# Substitutions in a nanobody against a Methanomicrobiales DUF2769 domain-containing protein

Target sequence: MIPATADVPPDTEENREICRKYCTICPTYKANHLEQHEPDVLFCTRGRSSCPDKKEVRCFCLGCELFLKYHLRLAYYCTKGR

Starting nanobody: EVQLLESGGGEVQPGGSLRLSCAASGFTLRDDSVHWYRQAPGKQREWVSSINFFGQILYASSVKGRFTISRDNAKNTLYLQMSSLRAEDTAVYYCAKTKFEARYFEEGFYWGQGTLVTVKP

Computed backbone of the complex, before any changes:
Amino acid sequence: MIPATADVPPDTEENREICRKYCTICPTYKANHLEQHEPDVLFCTRGRSSCPDKKEVRCFCLGCELFLKYHLRLAYYCTKGR
Amino acid sequence: EVQLLESGGGEVQPGGSLRLSCAASGFTLRDDSVHWYRQAPGKQREWVSSINFFGQILYASSVKGRFTISRDNAKNTLYLQMSSLRAEDTAVYYCAKTKFEARYFEEGFYWGQGTLVTVKP
């Protein structure tokens, strides 16, 4: 059984910048212009974007450094949240 | 059809080295995010190393400095060079490719069958 309480990445500027590298090329992020809303990155830690009517295209988080290192279990954090 | 086939596992003494190979078909390694994971008996599958679709190389802290991931794009083959092996590195090692259409981790990868690495006590 995989624990539901696995650690989330700490909300640090370093982790925000790591996430930003993946988000700026992510189809879902770009299609919804999520850079214009809050939270603007690090959705796995900070929760889903406040953007209304978000559309899901593809999710690049499954290849993300933070996803891998912190053993994250979900995709589409930016649209669905934790 | 995406297929991943690991080889190169075996028994090794502490401090020893092995090179694992993963022959990939049905996709181009160069254009994808590809990974090594491992699973020790009774434990969860653990991320080891990746080359992401940017070409960045990433390592888990437990293997950094001891393991080297690489790929040969002409052979469509991913490698893991393991050195300074320890008993805690004993596991089945899996090659994986990110499945970008997936919504959850459980469906988020295509997996190989695994190759056993045993580091003797």

The site on this DUF2769 protein combined helical residues, including K21, Y22, I25, F60, L62, E65, F67 and L68, with loop residues around E56–C59 and R73–Y76. All structures and binding effects described here were computed, not measured in a laboratory.

Numbering runs sequentially along each chain and follows no antibody scheme. Each step changed the nanobody and was compared with the parent, meaning the best design up to that point.

## Step 1: H35M and G108F

H35 sat in CDR1 and G108 in CDR3. Neither had assignable contacts, because the starting nanobody could not be placed reliably on the target. Predicted binding improved, and the variant became the parent.

F108 lay against target L62, F67, R73 and L74, while M35 only grazed target G63. Covering a largely hydrophobic patch with a ring, where glycine offered no side chain, was probably the main contribution, although the substitutions were not tested separately.

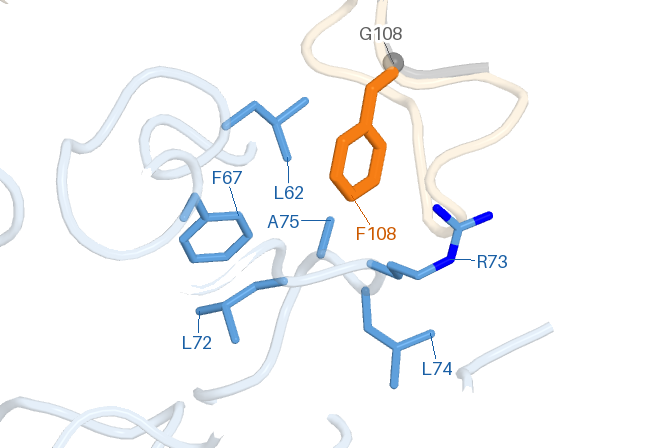
G108F beside target L62, F67, R73 and L74, with the old residue gray, the new side chain orange and target residues blue. The close-ups each come from a single predicted structure, whose polar contacts are dashed; some don't hold up in repeat predictions, and the text doesn't count them.

## Step 2: F53L and R103Q

In CDR2, F53 rested on target Y22 and F60. In CDR3, R103 touched target L74 and K80 and hydrogen-bonded to the backbone of target A75. Predicted binding was essentially unchanged, so the parent stayed.

L53 reached the same target rings, suggesting that an aliphatic side chain could serve there. Q103 kept the backbone-to-backbone bond with A75, which needs no particular side chain, and now leaned on target Y76.

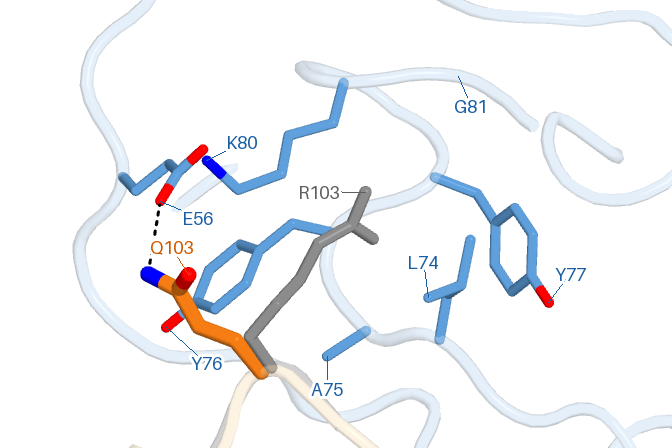
R103Q near target E56, L74, A75, Y76 and K80.

## Step 3: L58A and F100L

The nanobody's L58, in CDR2, lay against target E65. F100, in CDR3, contacted target R58 and F60 and made backbone hydrogen bonds with target C59 and Y76. The pair came out behind in the prediction and was dropped.

No dependable binding position emerged. Both substitutions reduced nonpolar surface, so poorer packing at either site could have been responsible.

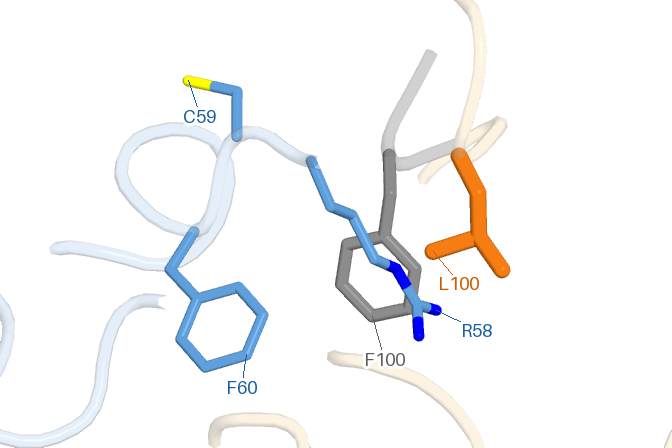
F100L with target R58, C59 and F60.

## Step 4: S33K and E106R

S33 in CDR1 lightly brushed target G63, and E106 in CDR3 formed a salt bridge with target R73. The result was a large predicted loss, and neither substitution was kept.

The complex became too uncertain to read contacts from. Arginine at 106 would have replaced an attraction to R73 with repulsion, and a long lysine may not have fitted where serine had.

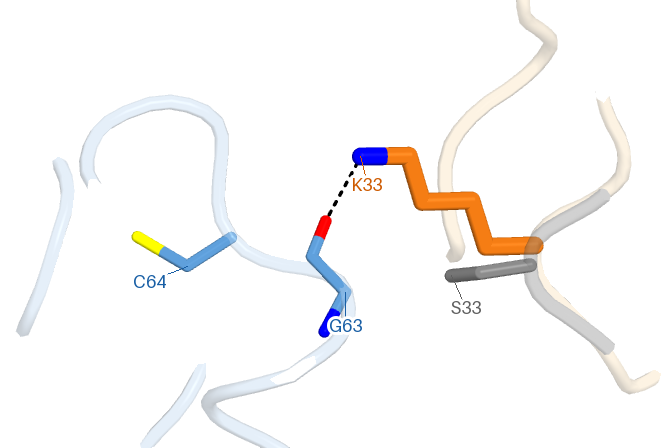
S33K next to target G63 and C64.

## Step 5: F54S and Y104H

F54 in CDR2 nestled against target K21, Y22 and I25, while Y104 in CDR3 touched target L74. Predicted binding was reduced, leaving the parent in place.

This variant had no reliable placement either. Serine could hardly cover the helical surface as a phenyl ring had, and the smaller, polar histidine may have been a poorer partner for leucine.

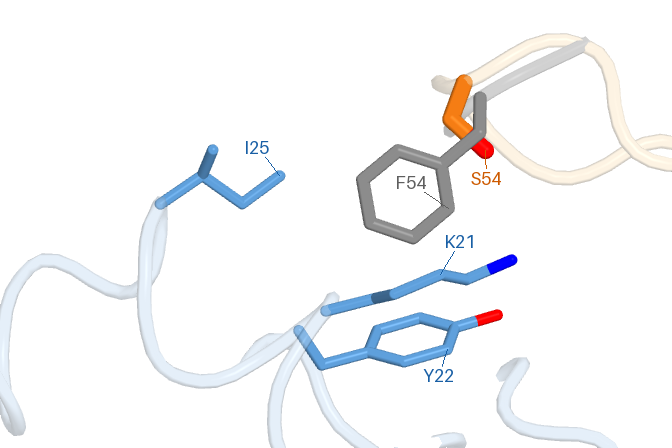
F54S, overlaid on the parent's pose, with target K21, Y22 and I25.

## Step 6: F53I and K99N

F53 contacted target Y22 and F60, whereas K99 in CDR3 scarcely reached target L62. The variant came out ahead in the prediction, and both substitutions were carried forward.

I53 and N99 made the same contacts as their predecessors, but other residues shifted. Nanobody R103 gained a salt bridge with target E56 and packing against target Y76, while losing its hydrogen bonds to target A75. F109 met target L68, and F100 left target R58. The benefit may have come from CDR3 settling differently, though the contacts did not show which substitution caused it.

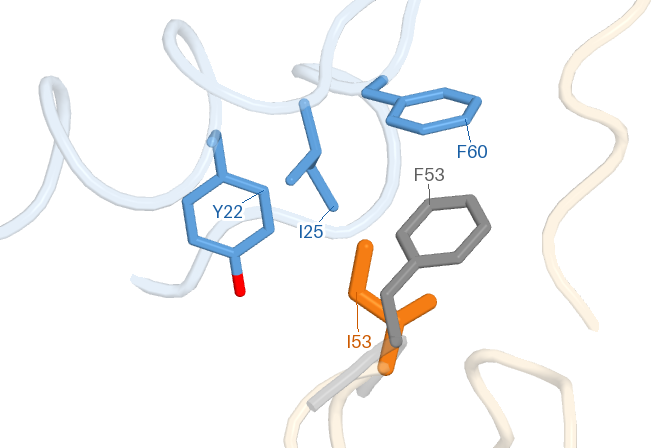
F53I among target Y22, I25 and F60.

## Step 7: F54L and Q56V

F54 covered target K21, Y22 and I25, and nearby Q56 in CDR2 hydrogen-bonded to that same lysine. Changing both brought a predicted loss, so the parent was retained.

L54 still touched target Y22 and I25 but not K21, and V56 found no consistent partner. Losing hold of K21 from both positions was a plausible cause.

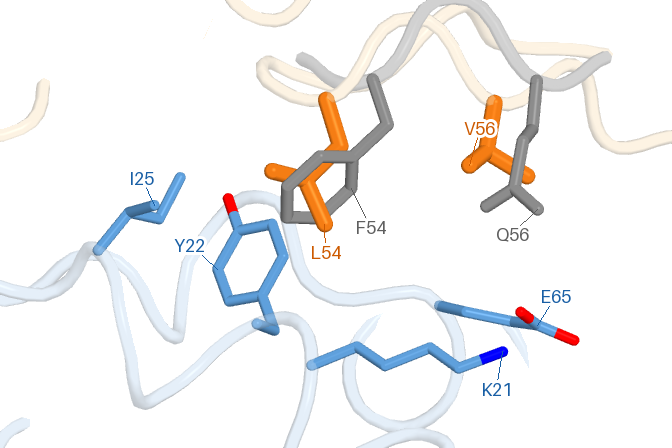
F54L and Q56V with target K21, Y22, I25 and E65.

## Step 8: Q56R and L58I

In the parent, Q56 bonded to target K21 and L58 rested against target E65. The variant finished about level in the prediction and was not adopted.

R56 formed a salt bridge with E65, and I58 preserved the packing of the leucine. One polar interaction had apparently been traded for another of similar value.

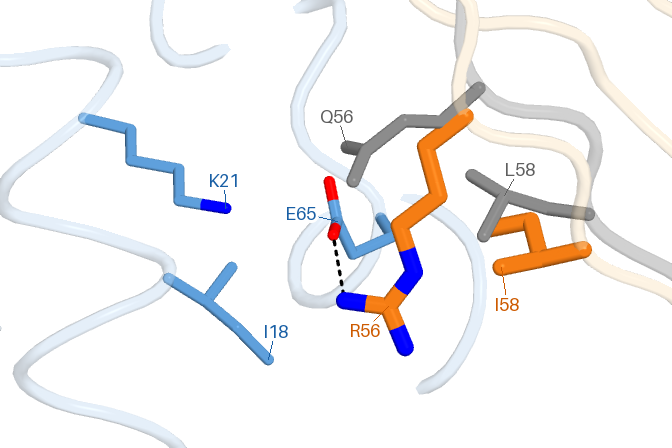
Q56R and L58I near target I18, K21 and E65.

## Step 9: F108Y and F109I

F108 sat among target L62, F67, R73, L74 and A75, with its CDR3 neighbour F109 on target L68. Predicted binding was sharply reduced, and the pair was discarded.

Y108 retained only L62 and F67, and I109 made no lasting contact. Nanobody R103 also lost its interactions with target E56 and Y76, though it no longer sat near the like charge of target K80. The tyrosine hydroxyl may have been hard to bury in this patch, and isoleucine may have been too short to reach L68.

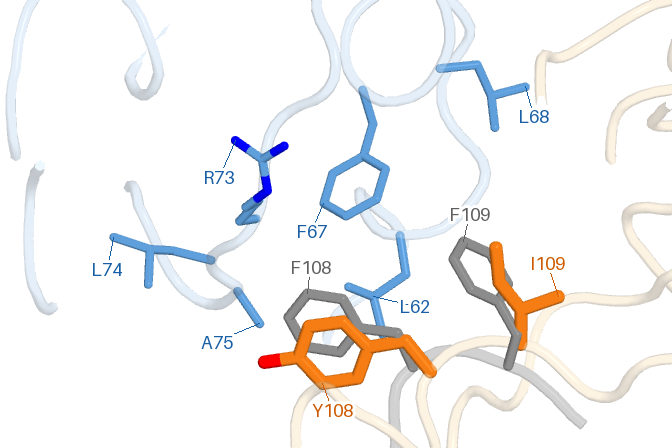
F108Y and F109I with target L62, F67, L68 and R73–A75.

## Step 10: E101Q and F105W

Within CDR3, E101 lay along target R58 and formed a salt bridge with it, while F105 touched target R73. This variant fell behind the parent in the prediction and was set aside.

Neutral Q101 only skimmed target V57, R58 and Y76. W105 stayed against R73 and added a backbone hydrogen bond to it, which seemingly did not make up for the missing charge pair.

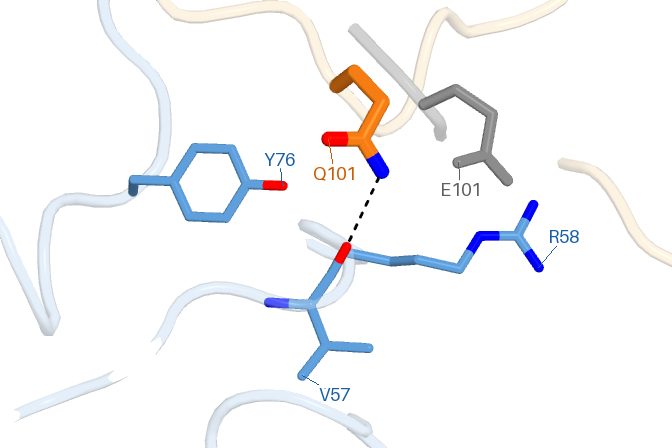
E101Q beside target V57, R58 and Y76.

## Step 11: I53W and F54Y

I53 contacted target Y22 and F60, next to F54 on target K21, Y22 and I25. Enlarging both produced a large predicted loss, and the parent stood.

The nanobody could no longer be positioned with confidence. Tryptophan may have overfilled a space that accepted phenylalanine, leucine and isoleucine, or the added hydroxyl at 54 may have been poorly accommodated.

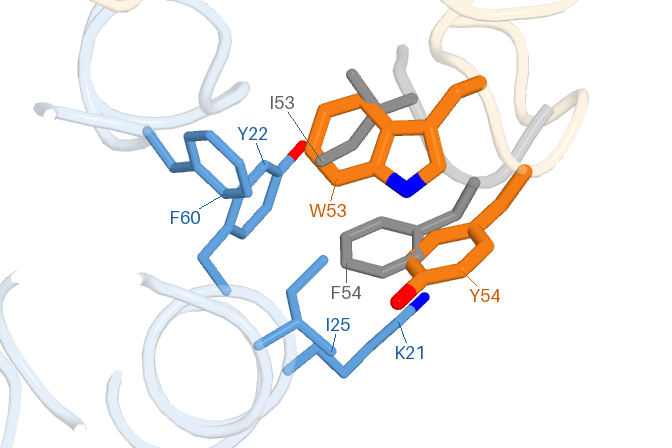
I53W and F54Y, overlaid on the parent's pose, with target K21, Y22, I25 and F60.

## Step 12: F54Q and A102M

F54 lay on the target's K21, Y22 and I25 surface, and A102 in CDR3 made glancing contact with target L62, A75 and Y76. The variant came out far behind in the prediction and was not kept.

No trustworthy complex was obtained. Glutamine put a polar amide where a nonpolar ring had packed, and methionine may have needed more room than the alanine site offered.

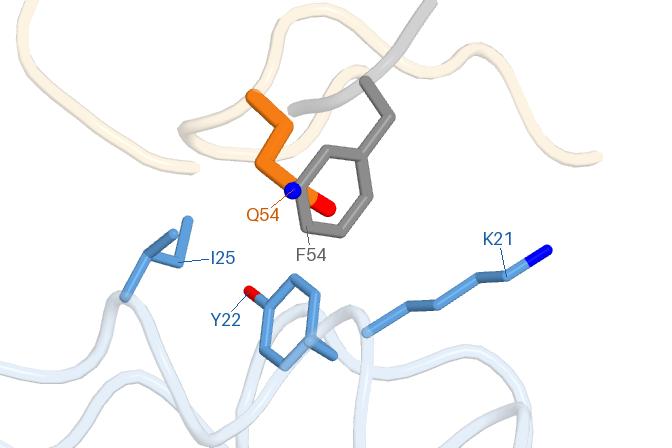
F54Q facing target K21, Y22 and I25.

## Step 13: F54I and F108R

These substitutions removed the ring at 54, on target K21, Y22 and I25, and the ring at 108, on target L62, F67 and R73–A75. Predicted binding dropped steeply, and both were rejected.

The binding arrangement was again unresolved. Arginine would have brought a positive charge into a hydrophobic patch beside target R73, while branched isoleucine probably could not reproduce the flat face of F54.

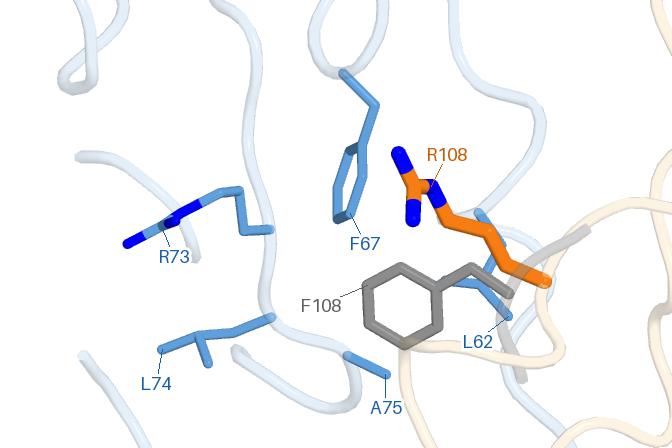
F108R among target L62, F67, R73, L74 and A75.

## Step 14: M35H and E101D

M35 by now rested on target L68, and E101 both packed and paired its charge with target R58. The substitutions gave a predicted gain and entered the parent.

H35, the starting residue, also contacted L68. D101 kept the salt bridge without the packing, and nanobody F100 gained contact with target G63. The shorter acid may have let CDR3 sit closer. Since gains had accompanied changes at 35 in both directions, methionine there seemed unimportant.

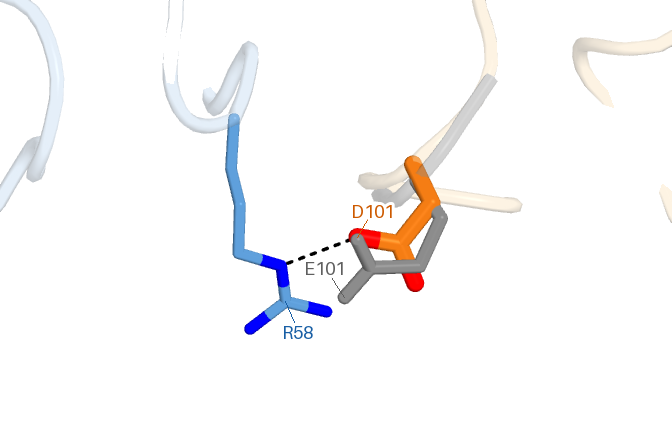
E101D opposite target R58.

## Step 15: N52D and F105P

N52 in CDR2 hydrogen-bonded to target Y22, and F105 leaned on target R73. Predicted binding improved, making this variant the parent.

D52 kept the hydrogen bond and also packed against Y22, whereas P105 hardly touched R73. Nanobody Q56 switched its hydrogen bond from target K21 to target E65, and F109 lost contact with target L68. A carboxylate may have been a better acceptor for the tyrosine, and proline may have stiffened CDR3, but their effects could not be separated.

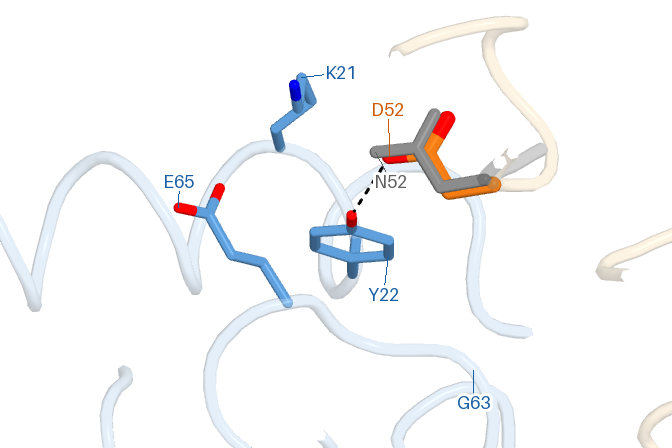
N52D with target K21, Y22, G63 and E65.

## Step 16: F100I and D101Y

F100 touched target F60 and G63 and shared a backbone hydrogen bond with target C59. D101 held the salt bridge to target R58. A large predicted loss followed, so the parent remained.

I100 kept the backbone bond and the F60 contact but exchanged G63 for R58. Y101 lay against R58 without offering an opposite charge. As in step 10, the missing salt bridge was a likely cause, perhaps compounded here by losing the ring at 100.

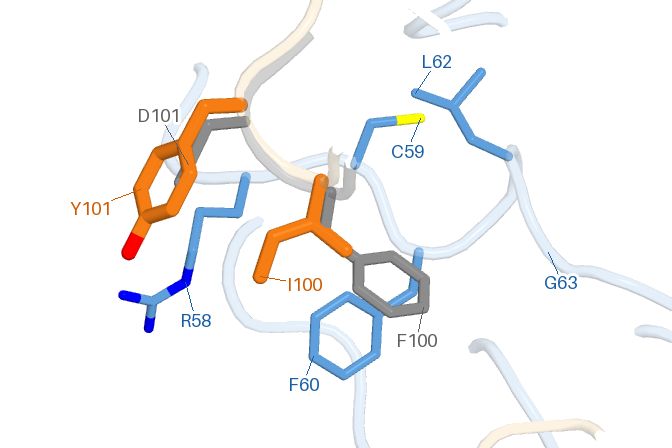
F100I and D101Y near target R58, C59, F60, L62 and G63.

## The best design and what the predictions favored

The variant from step 15 was the best overall, far ahead of the start in the prediction. It carried N52D, F53I, K99N, E101D, F105P and G108F.

Final nanobody: EVQLLESGGGEVQPGGSLRLSCAASGFTLRDDSVHWYRQAPGKQREWVSSIDIFGQILYASSVKGRFTISRDNAKNTLYLQMSSLRAEDTAVYYCAKTNFDARYPEEFFYWGQGTLVTVKP

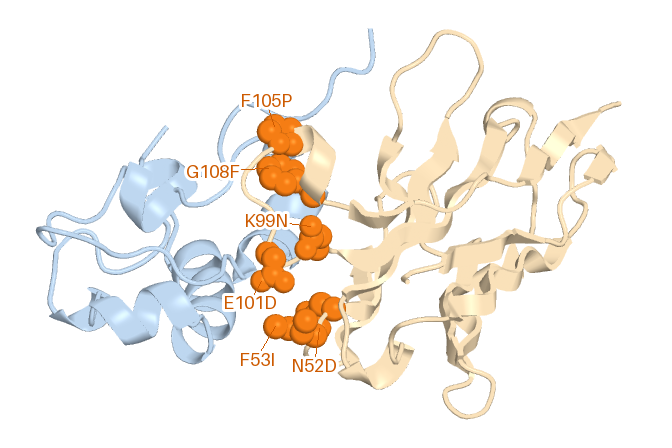
The whole final complex, with the target pale blue, the nanobody pale orange and side chains that differ from the start shown as orange spheres.

Because substitutions came in pairs, preferences at single positions remained inferences. The predictions favored phenylalanine anchors: F108 on target L62, F67 and R73–A75, F54 on target K21, Y22 and I25, and F100 on target F60 and G63, with its backbone bonded to target C59. A moderately sized hydrophobic residue at 53 suited target F60. Supporting contacts came from H35 on target L68, framework W47 on target L68 and K69, L58 on target E65, and T98 on target L62.

Around this core, the predictions favored matched polar partners. These were an acid at 101, apparently best as aspartate, for target R58, and a hydrogen-bond acceptor at 52 for target Y22. Nanobody Q56 bonded to target E65 and R103 paired with target E56, although both positions had tolerated another polar residue in earlier parents.

The changes to avoid, judging by the predicted losses, were replacing the phenylalanine anchors (even with tyrosine at 54 or 108), neutralizing 101, reversing the charge at 106, and putting much larger side chains at 33, 53 or 102.